Side chains at the interface of a minibinder and a bacterial dUTPase

The site on deoxyuridine 5'-triphosphate nucleotidohydrolase (dUTPase) from Pseudomonadota poses a mixed chemical problem. Its strands and loops set aliphatic side chains beside charged ones and exposed backbone, and a helical minibinder of 93 residues has to meet them all with one surface. The structures and binding changes described here are a computational model's predictions, not experimental observations.

Target sequence: MFRRIEARIVSPLLGNKIDLPSYATEGSAAMDLRACLEEPVTLPPSGRILVKTGIAINMMDPSLVAIVASRSGLSLKHGIRVSQGIGVIDADYHGEIGVILSNDGTEAYTIEPGERIAQLMFQPVVQVGLSFVEKFSTETERGTGGFGSTGKS

Starting binder sequence: GLKELDFSQLEGLSEEQKERLRKVIEDVGRMNPRYQNAFVDALKEKGKKVNVDDVEPIYHMTQGDLELFLYLFMQYLGFTEEEIRAVLARVKQ

In silico complex, binder last:
């Protein structure tokens, strides 16, 4: 389902020197996020950095979440990944989107202005209320079996 | 802690901007006082020209991960990688 949300450009670089995020094809699951930088920055091995994107969003709908995910090429070739696994952007966060990158590689990586450093995906999300009980009212075949507790291959 | 920080020494911040920064550091303290002390120490050493508009995105994007927030905050203030790692090791004791 196509959805329309609000976006703000919060850097003079975005839309000028640095391209706006967009879907590359009709089948794309995510938009590329680009490094909104004046100059290259170097991320040393085992280092972390927040890279600004020049964009802020307003989903206006708590049933949507925006997720920042790694690009597979950067991860495979250079060990560059989103530090917290994924970035989760709550519907009420209207500040600039930043990408926190870690370098798991052995060599420094230079991030260039406008480089595609992550991808931004939107998906449905459900907020739930928890009802705390002493016993579940229903049972399943799995029951409390998790974490490979059954010992199967 | 936070009360050891003299906000009047921070250059170029309006009273509204000082209050925004105070709230961020208060939030850190509610989550973990040892981390709050480290943030305050970093501000006392290199925070003279801190800009709350740069700090709040770091705070929000790190989503309660105080180790990551302190790392990026100290990096923003100009601490070296070695200095940051030493502080993190001490706080994590």
């Amino acid at each position: 389902m196509f959805r329309r949300i609000e976006a703000r450009i919060v850097s003079p670089l975005l839309g000028n020197k640095i391209d706006l995020p967009s879907y590359a094809t009709e089948g794309s699951a995510a938009m590329d996020l680009r490094a909104c930088l004046e100059e290259p920055v170097t991320l040393p091995p085992s280092g972390r950095i927040l890279v600004k994107t020049g964009i802020a969003i307003n989903m206006m709908d708590p049933s949507l979440v925006a997720i920042v995910a790694s690009r597979s090429g950067l991860s495979l070739k250079h060990g560059i990944r989103v530090s917290q696994g994924i970035g989760v952007i709550d519907a009420d966060y209207h500040g600039e989107i930043g990408v926190i990158l870690s370098n798991d590689g052995t060599e420094a990586y230079t991030i260039e202005p406008g480089e595609r450093i992550a991808q931004l995906m939107f998906q449905p999300v459900v907020q739930v209320g928890l009802s705390f009980v002493e016993k579940f009212s229903t049972e399943t075949e799995r029951g409390t079996g998790g974490f490979g507790s059954t010992g199967k291959s | 802690g936070l009360k050891e920080l003299d906000f009047s020494q921070l250059e170029g911040l309006s009273e509204e901007q000082k209050e925004r920064l105070r709230k961020v550091i208060e939030d850190v303290g509610r989550m973990n006082p040892r981390y709050q002390n480290a943030f305050v120490d970093a501000l006392k050493e290199k925070g003279k020209k801190v800009n709350v508009d740069d700090v709040e995105p770091i705070y929000h994007m790190t989503q309660g991960d105080l180790e990551l927030f302190l790392y990026l905050f100290m990096q923003y203030l100009g601490f070296t990688e070695e200095e940051i790692r030493a502080v993190l090791a001490r706080v994590k004791q």

Each mutant is made from the working design, the best binder so far, and compared with it. All edits are in the binder, which initially meets the target mainly through helices 3 and 4.

Q36A shortens a helix 2 glutamine that has no lasting contact with the target. The mutant is predicted to bind better and becomes the working design. Ala36 makes no stable contact either, and binder Met61 stops packing against target Tyr93, so the contacts do not explain the gain.

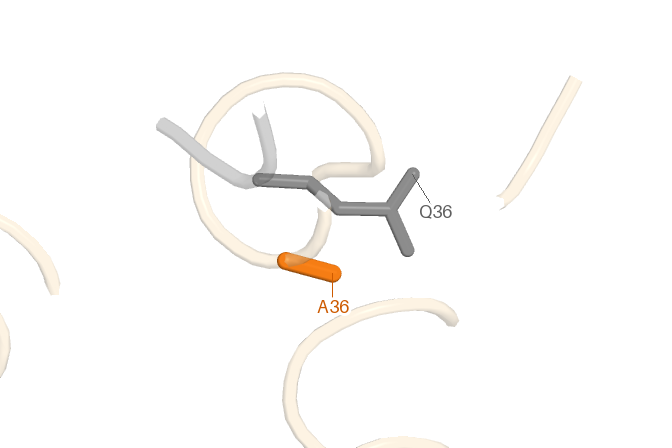
Q36A, with the old side chain gray and the new one orange; target residues, blue in the close-ups, are here too distant to draw. Dashes in these pictures mark polar contacts in a single prediction; the description keeps to bonds found in a majority of the models.

L68V alters a helix 4 leucine that rests against target Arg48 and Ile100. This mutant is expected to be a much weaker binder. Val68 holds neither contact, probably because valine, one carbon shorter, cannot reach across the gap.

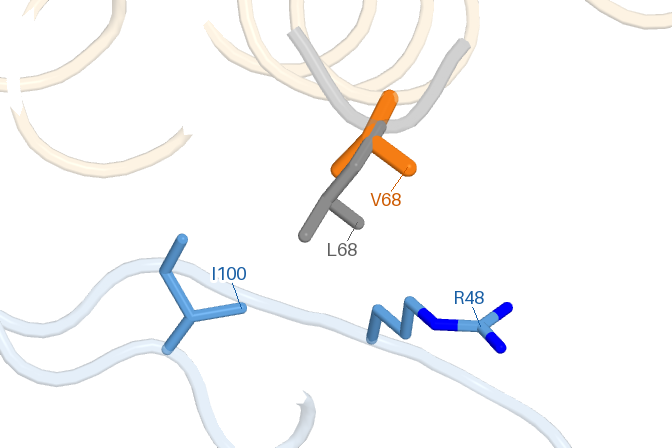
L68V beside target Arg48 and Ile100.

F39A and E56F come together. Binder Phe39, in helix 2, has no persistent target contact, while Glu56, in helix 3, grazes target Tyr93. The pair is predicted to be helpful, and both edits are kept. Ala39 stays off the target, Phe56 still only grazes the tyrosine, and binder Met61 loses its packing with target Leu50. These contacts offer no clear reason, and neither edit can be credited alone.

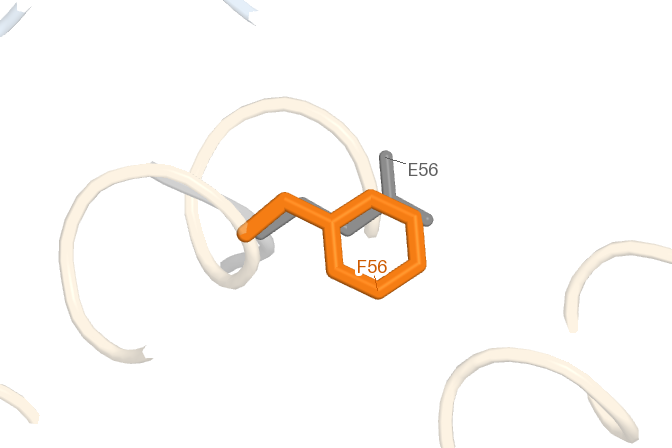
E56F, with no target residue near enough to draw.

M61S replaces a helix 3 methionine that lies against target Ile89, Gly98 and Ile100 and hydrogen-bonds through its backbone to target Gln84. By the model, the mutant is far less likely to bind. Ser61 keeps the hydrogen bond but packs only against Ile100. A small polar side chain probably leaves much of this nonpolar surface uncovered.

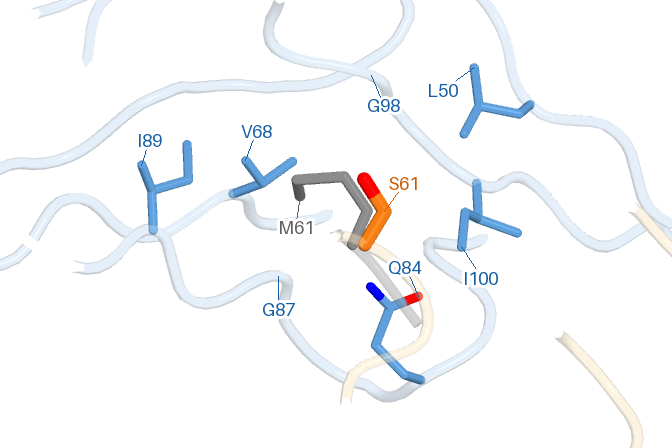
M61S among target residues including Gln84, Ile89, Gly98 and Ile100.

M61T puts a branched side chain in place of the same methionine, with its contacts to target Gln84, Ile89, Gly98 and Ile100. The result is a much poorer predicted binder. Thr61 retains the backbone bond and touches target Leu50 and Ile100, while binder Gln63 loses its packing on target Val88. Threonine's methyl group apparently cannot stand in for methionine's long, flexible chain.

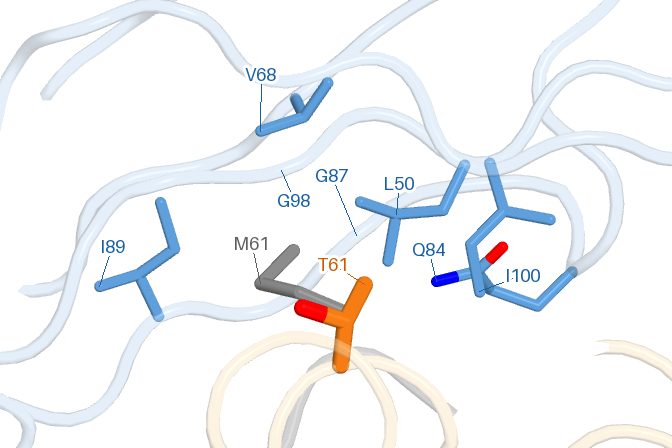
M61T with target neighbours including Leu50, Gln84, Ile89 and Ile100.

L72F enlarges a helix 4 leucine nestled among target Arg48, Ile49, Leu50 and Ile100. The edit is predicted to be very harmful. The model cannot place this binder reliably, so its contacts are unknown, but a rigid aromatic ring may be too large for the space.

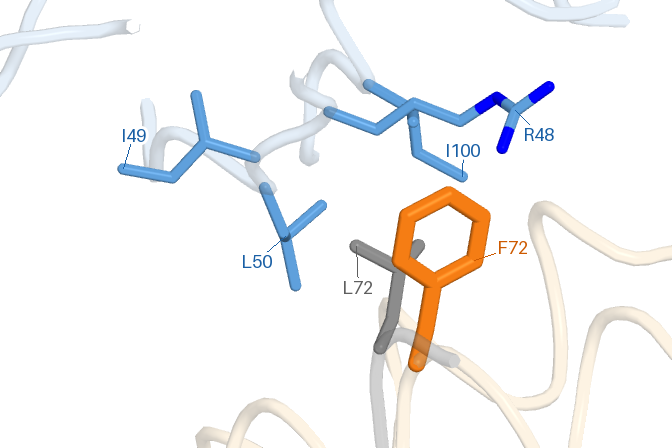
L72F among target Arg48, Ile49, Leu50 and Ile100.

F56W widens the helix 3 ring that brushes target Tyr93. The mutant is predicted to bind about as well, and Phe56 stays. Trp56 does pack against the tyrosine, which suggests that extra contact here is worth little.

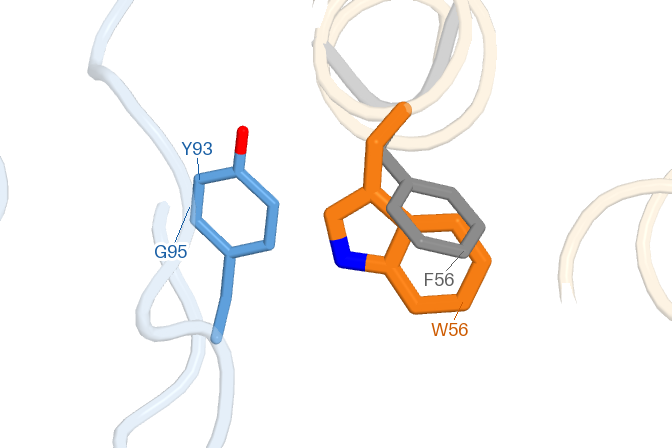
F56W near target Tyr93 and Gly95.

M61A is paired with R85Q. Binder Met61 covers target Ile89, Gly98 and Ile100 and bonds to Gln84, while binder Arg85, in helix 5, hydrogen-bonds to the backbone of target Ser46. The mutant is predicted to bind worse. Ala61 retains only Ile100, Gln85 just skims target Arg48, and binder Tyr71 loses its bond to that arginine's backbone. Lost methionine packing is a plausible cause, though this mutant alone cannot separate the edits.

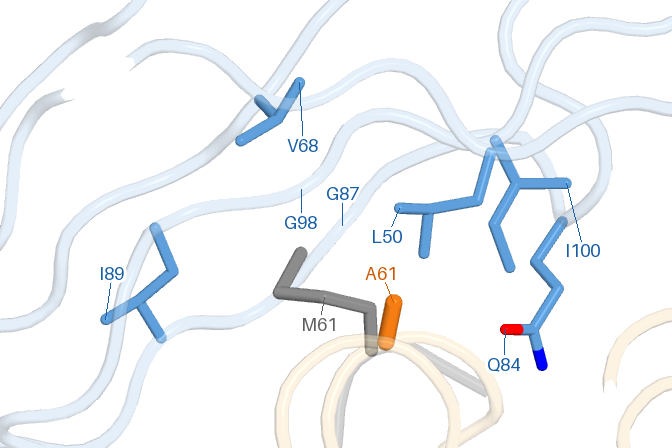
M61A amid target residues including Gln84, Ile89, Gly98 and Ile100.

L68V returns on the current working design, where the leucine still meets target Arg48 and Ile100. The mutant is a far poorer predicted binder. Val68 makes only glancing contact with Arg48, and new packing of binder Pro57 on target Glu96 does not compensate. Reach again seems to matter.

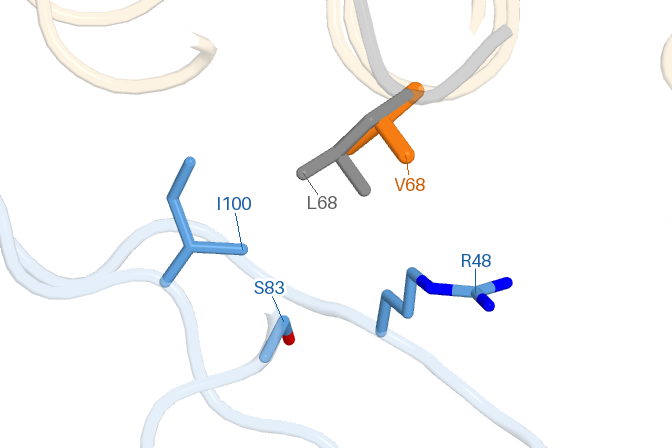
L68V with target Arg48, Ser83 and Ile100.

L72R introduces a charge where the binder's leucine contacts target Arg48, Ile49, Leu50 and Ile100. The model makes this mutant much less likely to bind. No trustworthy arrangement of the complex emerges. Arginine probably suits neither the aliphatic neighbours nor the positive Arg48, and like phenylalanine it may be too big.

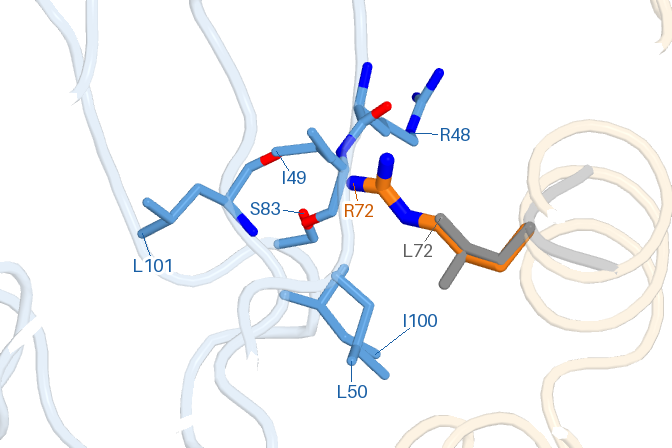
L72R laid onto the working design's pose, with target residues including Arg48, Ile49, Leu50 and Ile100.

Q75Y exchanges a helix 4 glutamine that hydrogen-bonds to the backbone of target Arg48. A much weaker binder is expected. Tyr75 loses that bond and scarcely reaches target Ile49, although binder Tyr76 gains a bond to the backbone of target Leu50. The bulky ring probably cannot put a polar group where glutamine holds its amide.

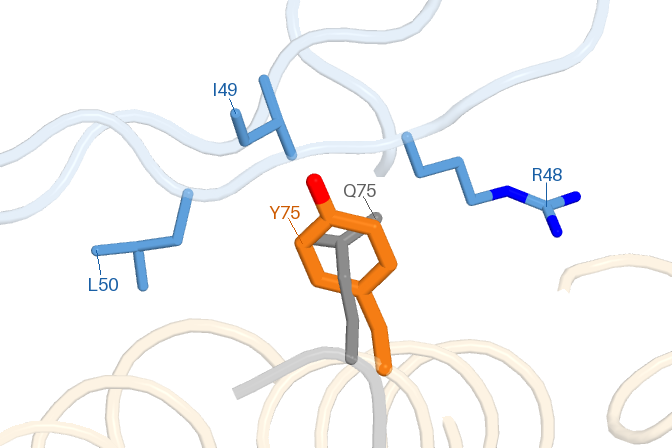
Q75Y alongside target Arg48, Ile49 and Leu50.

Y71L changes a helix 4 tyrosine that both leans on target Arg48 and hydrogen-bonds to its backbone. The edit is predicted to be harmless but brings no gain, so it is not kept. Leu71 preserves the packing without the bond. Binder Pro57 and Gln63 gain contacts with target Glu96 and Gly87, respectively, while binder Leu72 and Arg85 lose theirs with target Arg48 and Ser46. The tyrosine's bond may be dispensable, or these shifts may cancel.

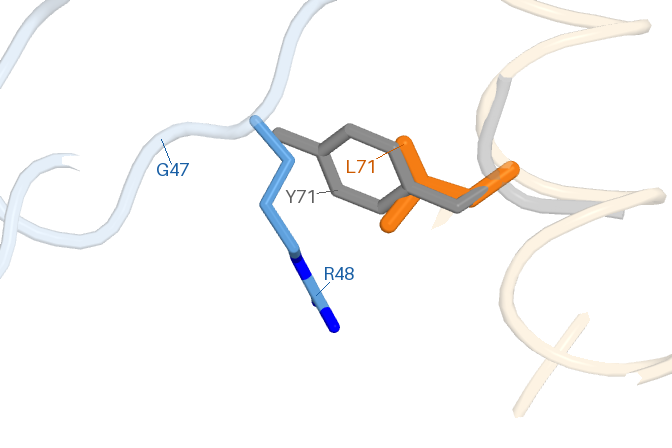
Y71L next to target Gly47 and Arg48.

T62W replaces a helix 3 threonine in faint contact with target Ile100. The mutant is predicted to bind far worse. The model settles on no dependable pose, possibly because the interface has no room for an indole here.

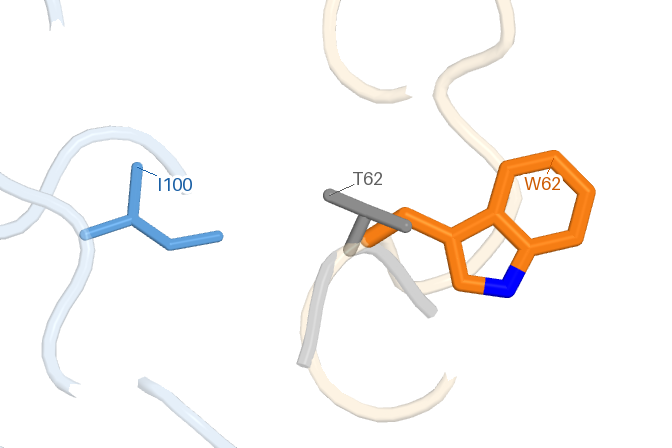
T62W facing target Ile100.

R85Q, now alone, replaces the helix 5 arginine bonded to the backbone of target Ser46. Predicted binding is essentially unchanged, and Arg85 stays. Gln85 has no regular target contact, so the bond appears expendable. This points to M61A as the damaging half of the earlier pair.

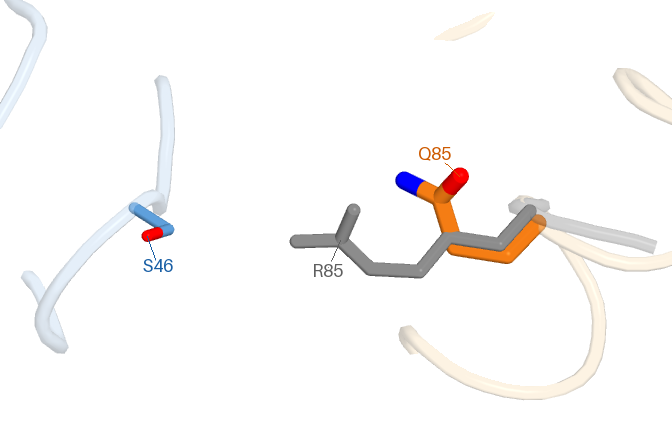
R85Q near target Ser46.

P57M swaps a helix 3 proline that only lightly touches target Leu50, Tyr93 and Glu96. The mutant is expected to be a stronger binder and becomes the working design. Met57 packs against target Leu50, Lys52 and Glu96, while binder Met61 gives up target Ile89. The longer, uncharged chain probably helps by covering the leucine and the hydrocarbon stems of both charged residues.

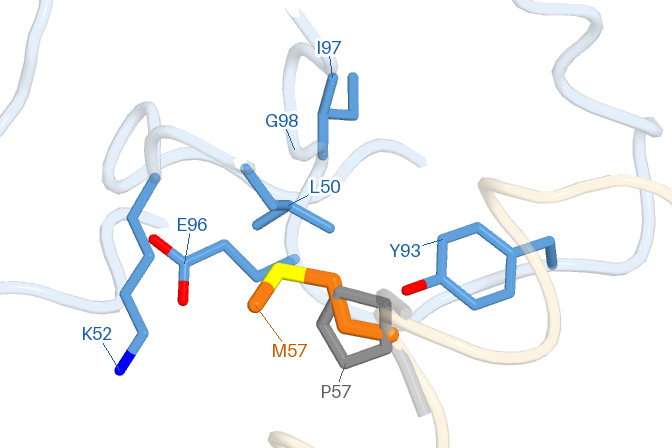
P57M with target residues including Leu50, Lys52, Tyr93 and Glu96.

M31Q changes a helix 1 methionine that makes no sustained target contact. The edit is predicted to be harmless, with no benefit, and is not carried forward. Gln31 also stays clear of the target, which likely explains the indifference.

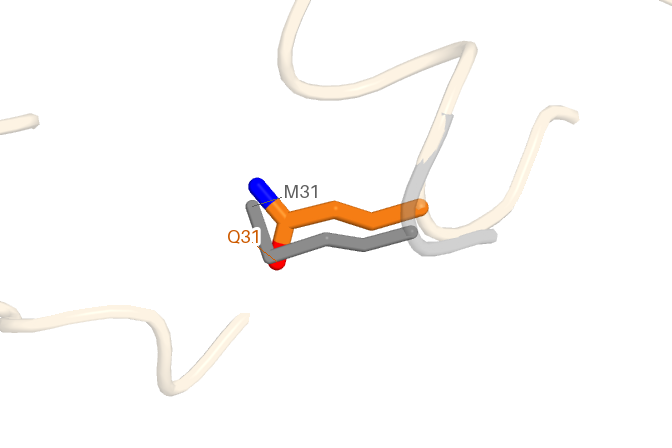
M31Q, with no target residue within drawing range.

M57K puts a positive charge on the helix 3 position that spans target Leu50, Lys52 and Glu96. The edit is predicted to be strongly harmful. Lys57 still packs on Leu50 and Glu96 and forms a salt bridge with the glutamate, but sits close to the like charge of Lys52. Binder Met61 and Leu68 also pick up target Ile89 and Ser83, respectively. Repulsion and the cost of partly burying a charge probably outweigh these additions.

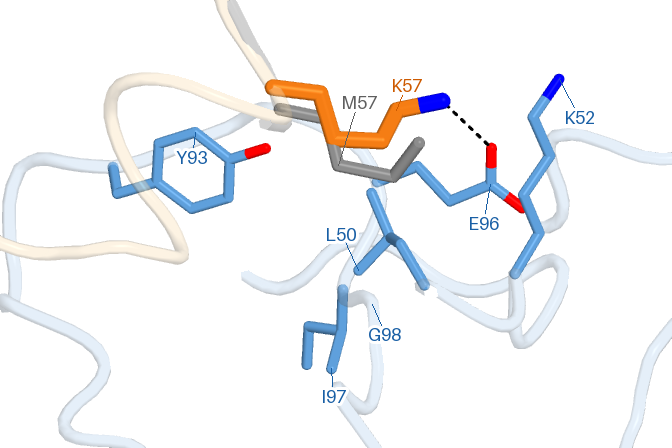
M57K among target residues including Leu50, Lys52 and Glu96.

The best design overall carries Q36A, F39A, E56F and P57M. It is predicted to bind far better than the start, and its interface is modelled with confidence.

Final binder sequence: GLKELDFSQLEGLSEEQKERLRKVIEDVGRMNPRYANAAVDALKEKGKKVNVDDVFMIYHMTQGDLELFLYLFMQYLGFTEEEIRAVLARVKQ

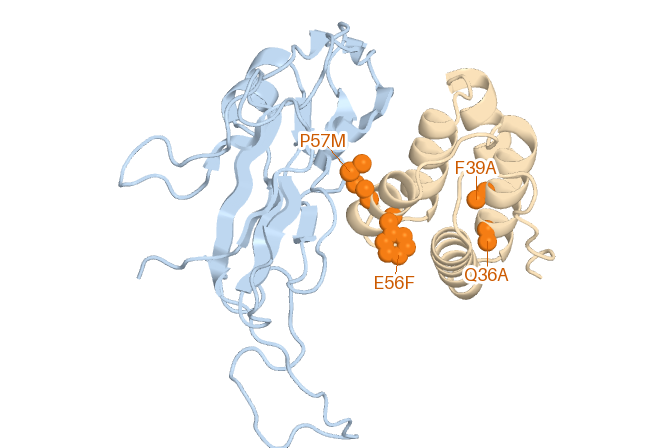
The whole final complex, with the target pale blue, the binder pale orange and the side chains that differ from the start as orange spheres.

The predictions favor uncharged, nonpolar side chains of fitting length over the target surface around Leu50 and Ile100. On the binder, that means methionine at 57 and 61 and leucine at 68 and 72, joined by Gln75 to hydrogen-bond to the backbone of target Arg48. The final model also has binder Asp54 in a salt bridge with target Lys52, binder His60 against target Tyr93 and binder Gln63 bonded to the backbone of target Val88, though no mutant tests these. Binder Ala36 and the Ala39 and Phe56 pair are favored for reasons the contacts do not reveal, while positions 31, 56, 71 and 85 tolerate the alternatives tried. The predictions argue against shortening binder residues 61 or 68, placing an aromatic ring at 62, 72 or 75, or adding positive charge at 57 or 72, even where a salt bridge is available.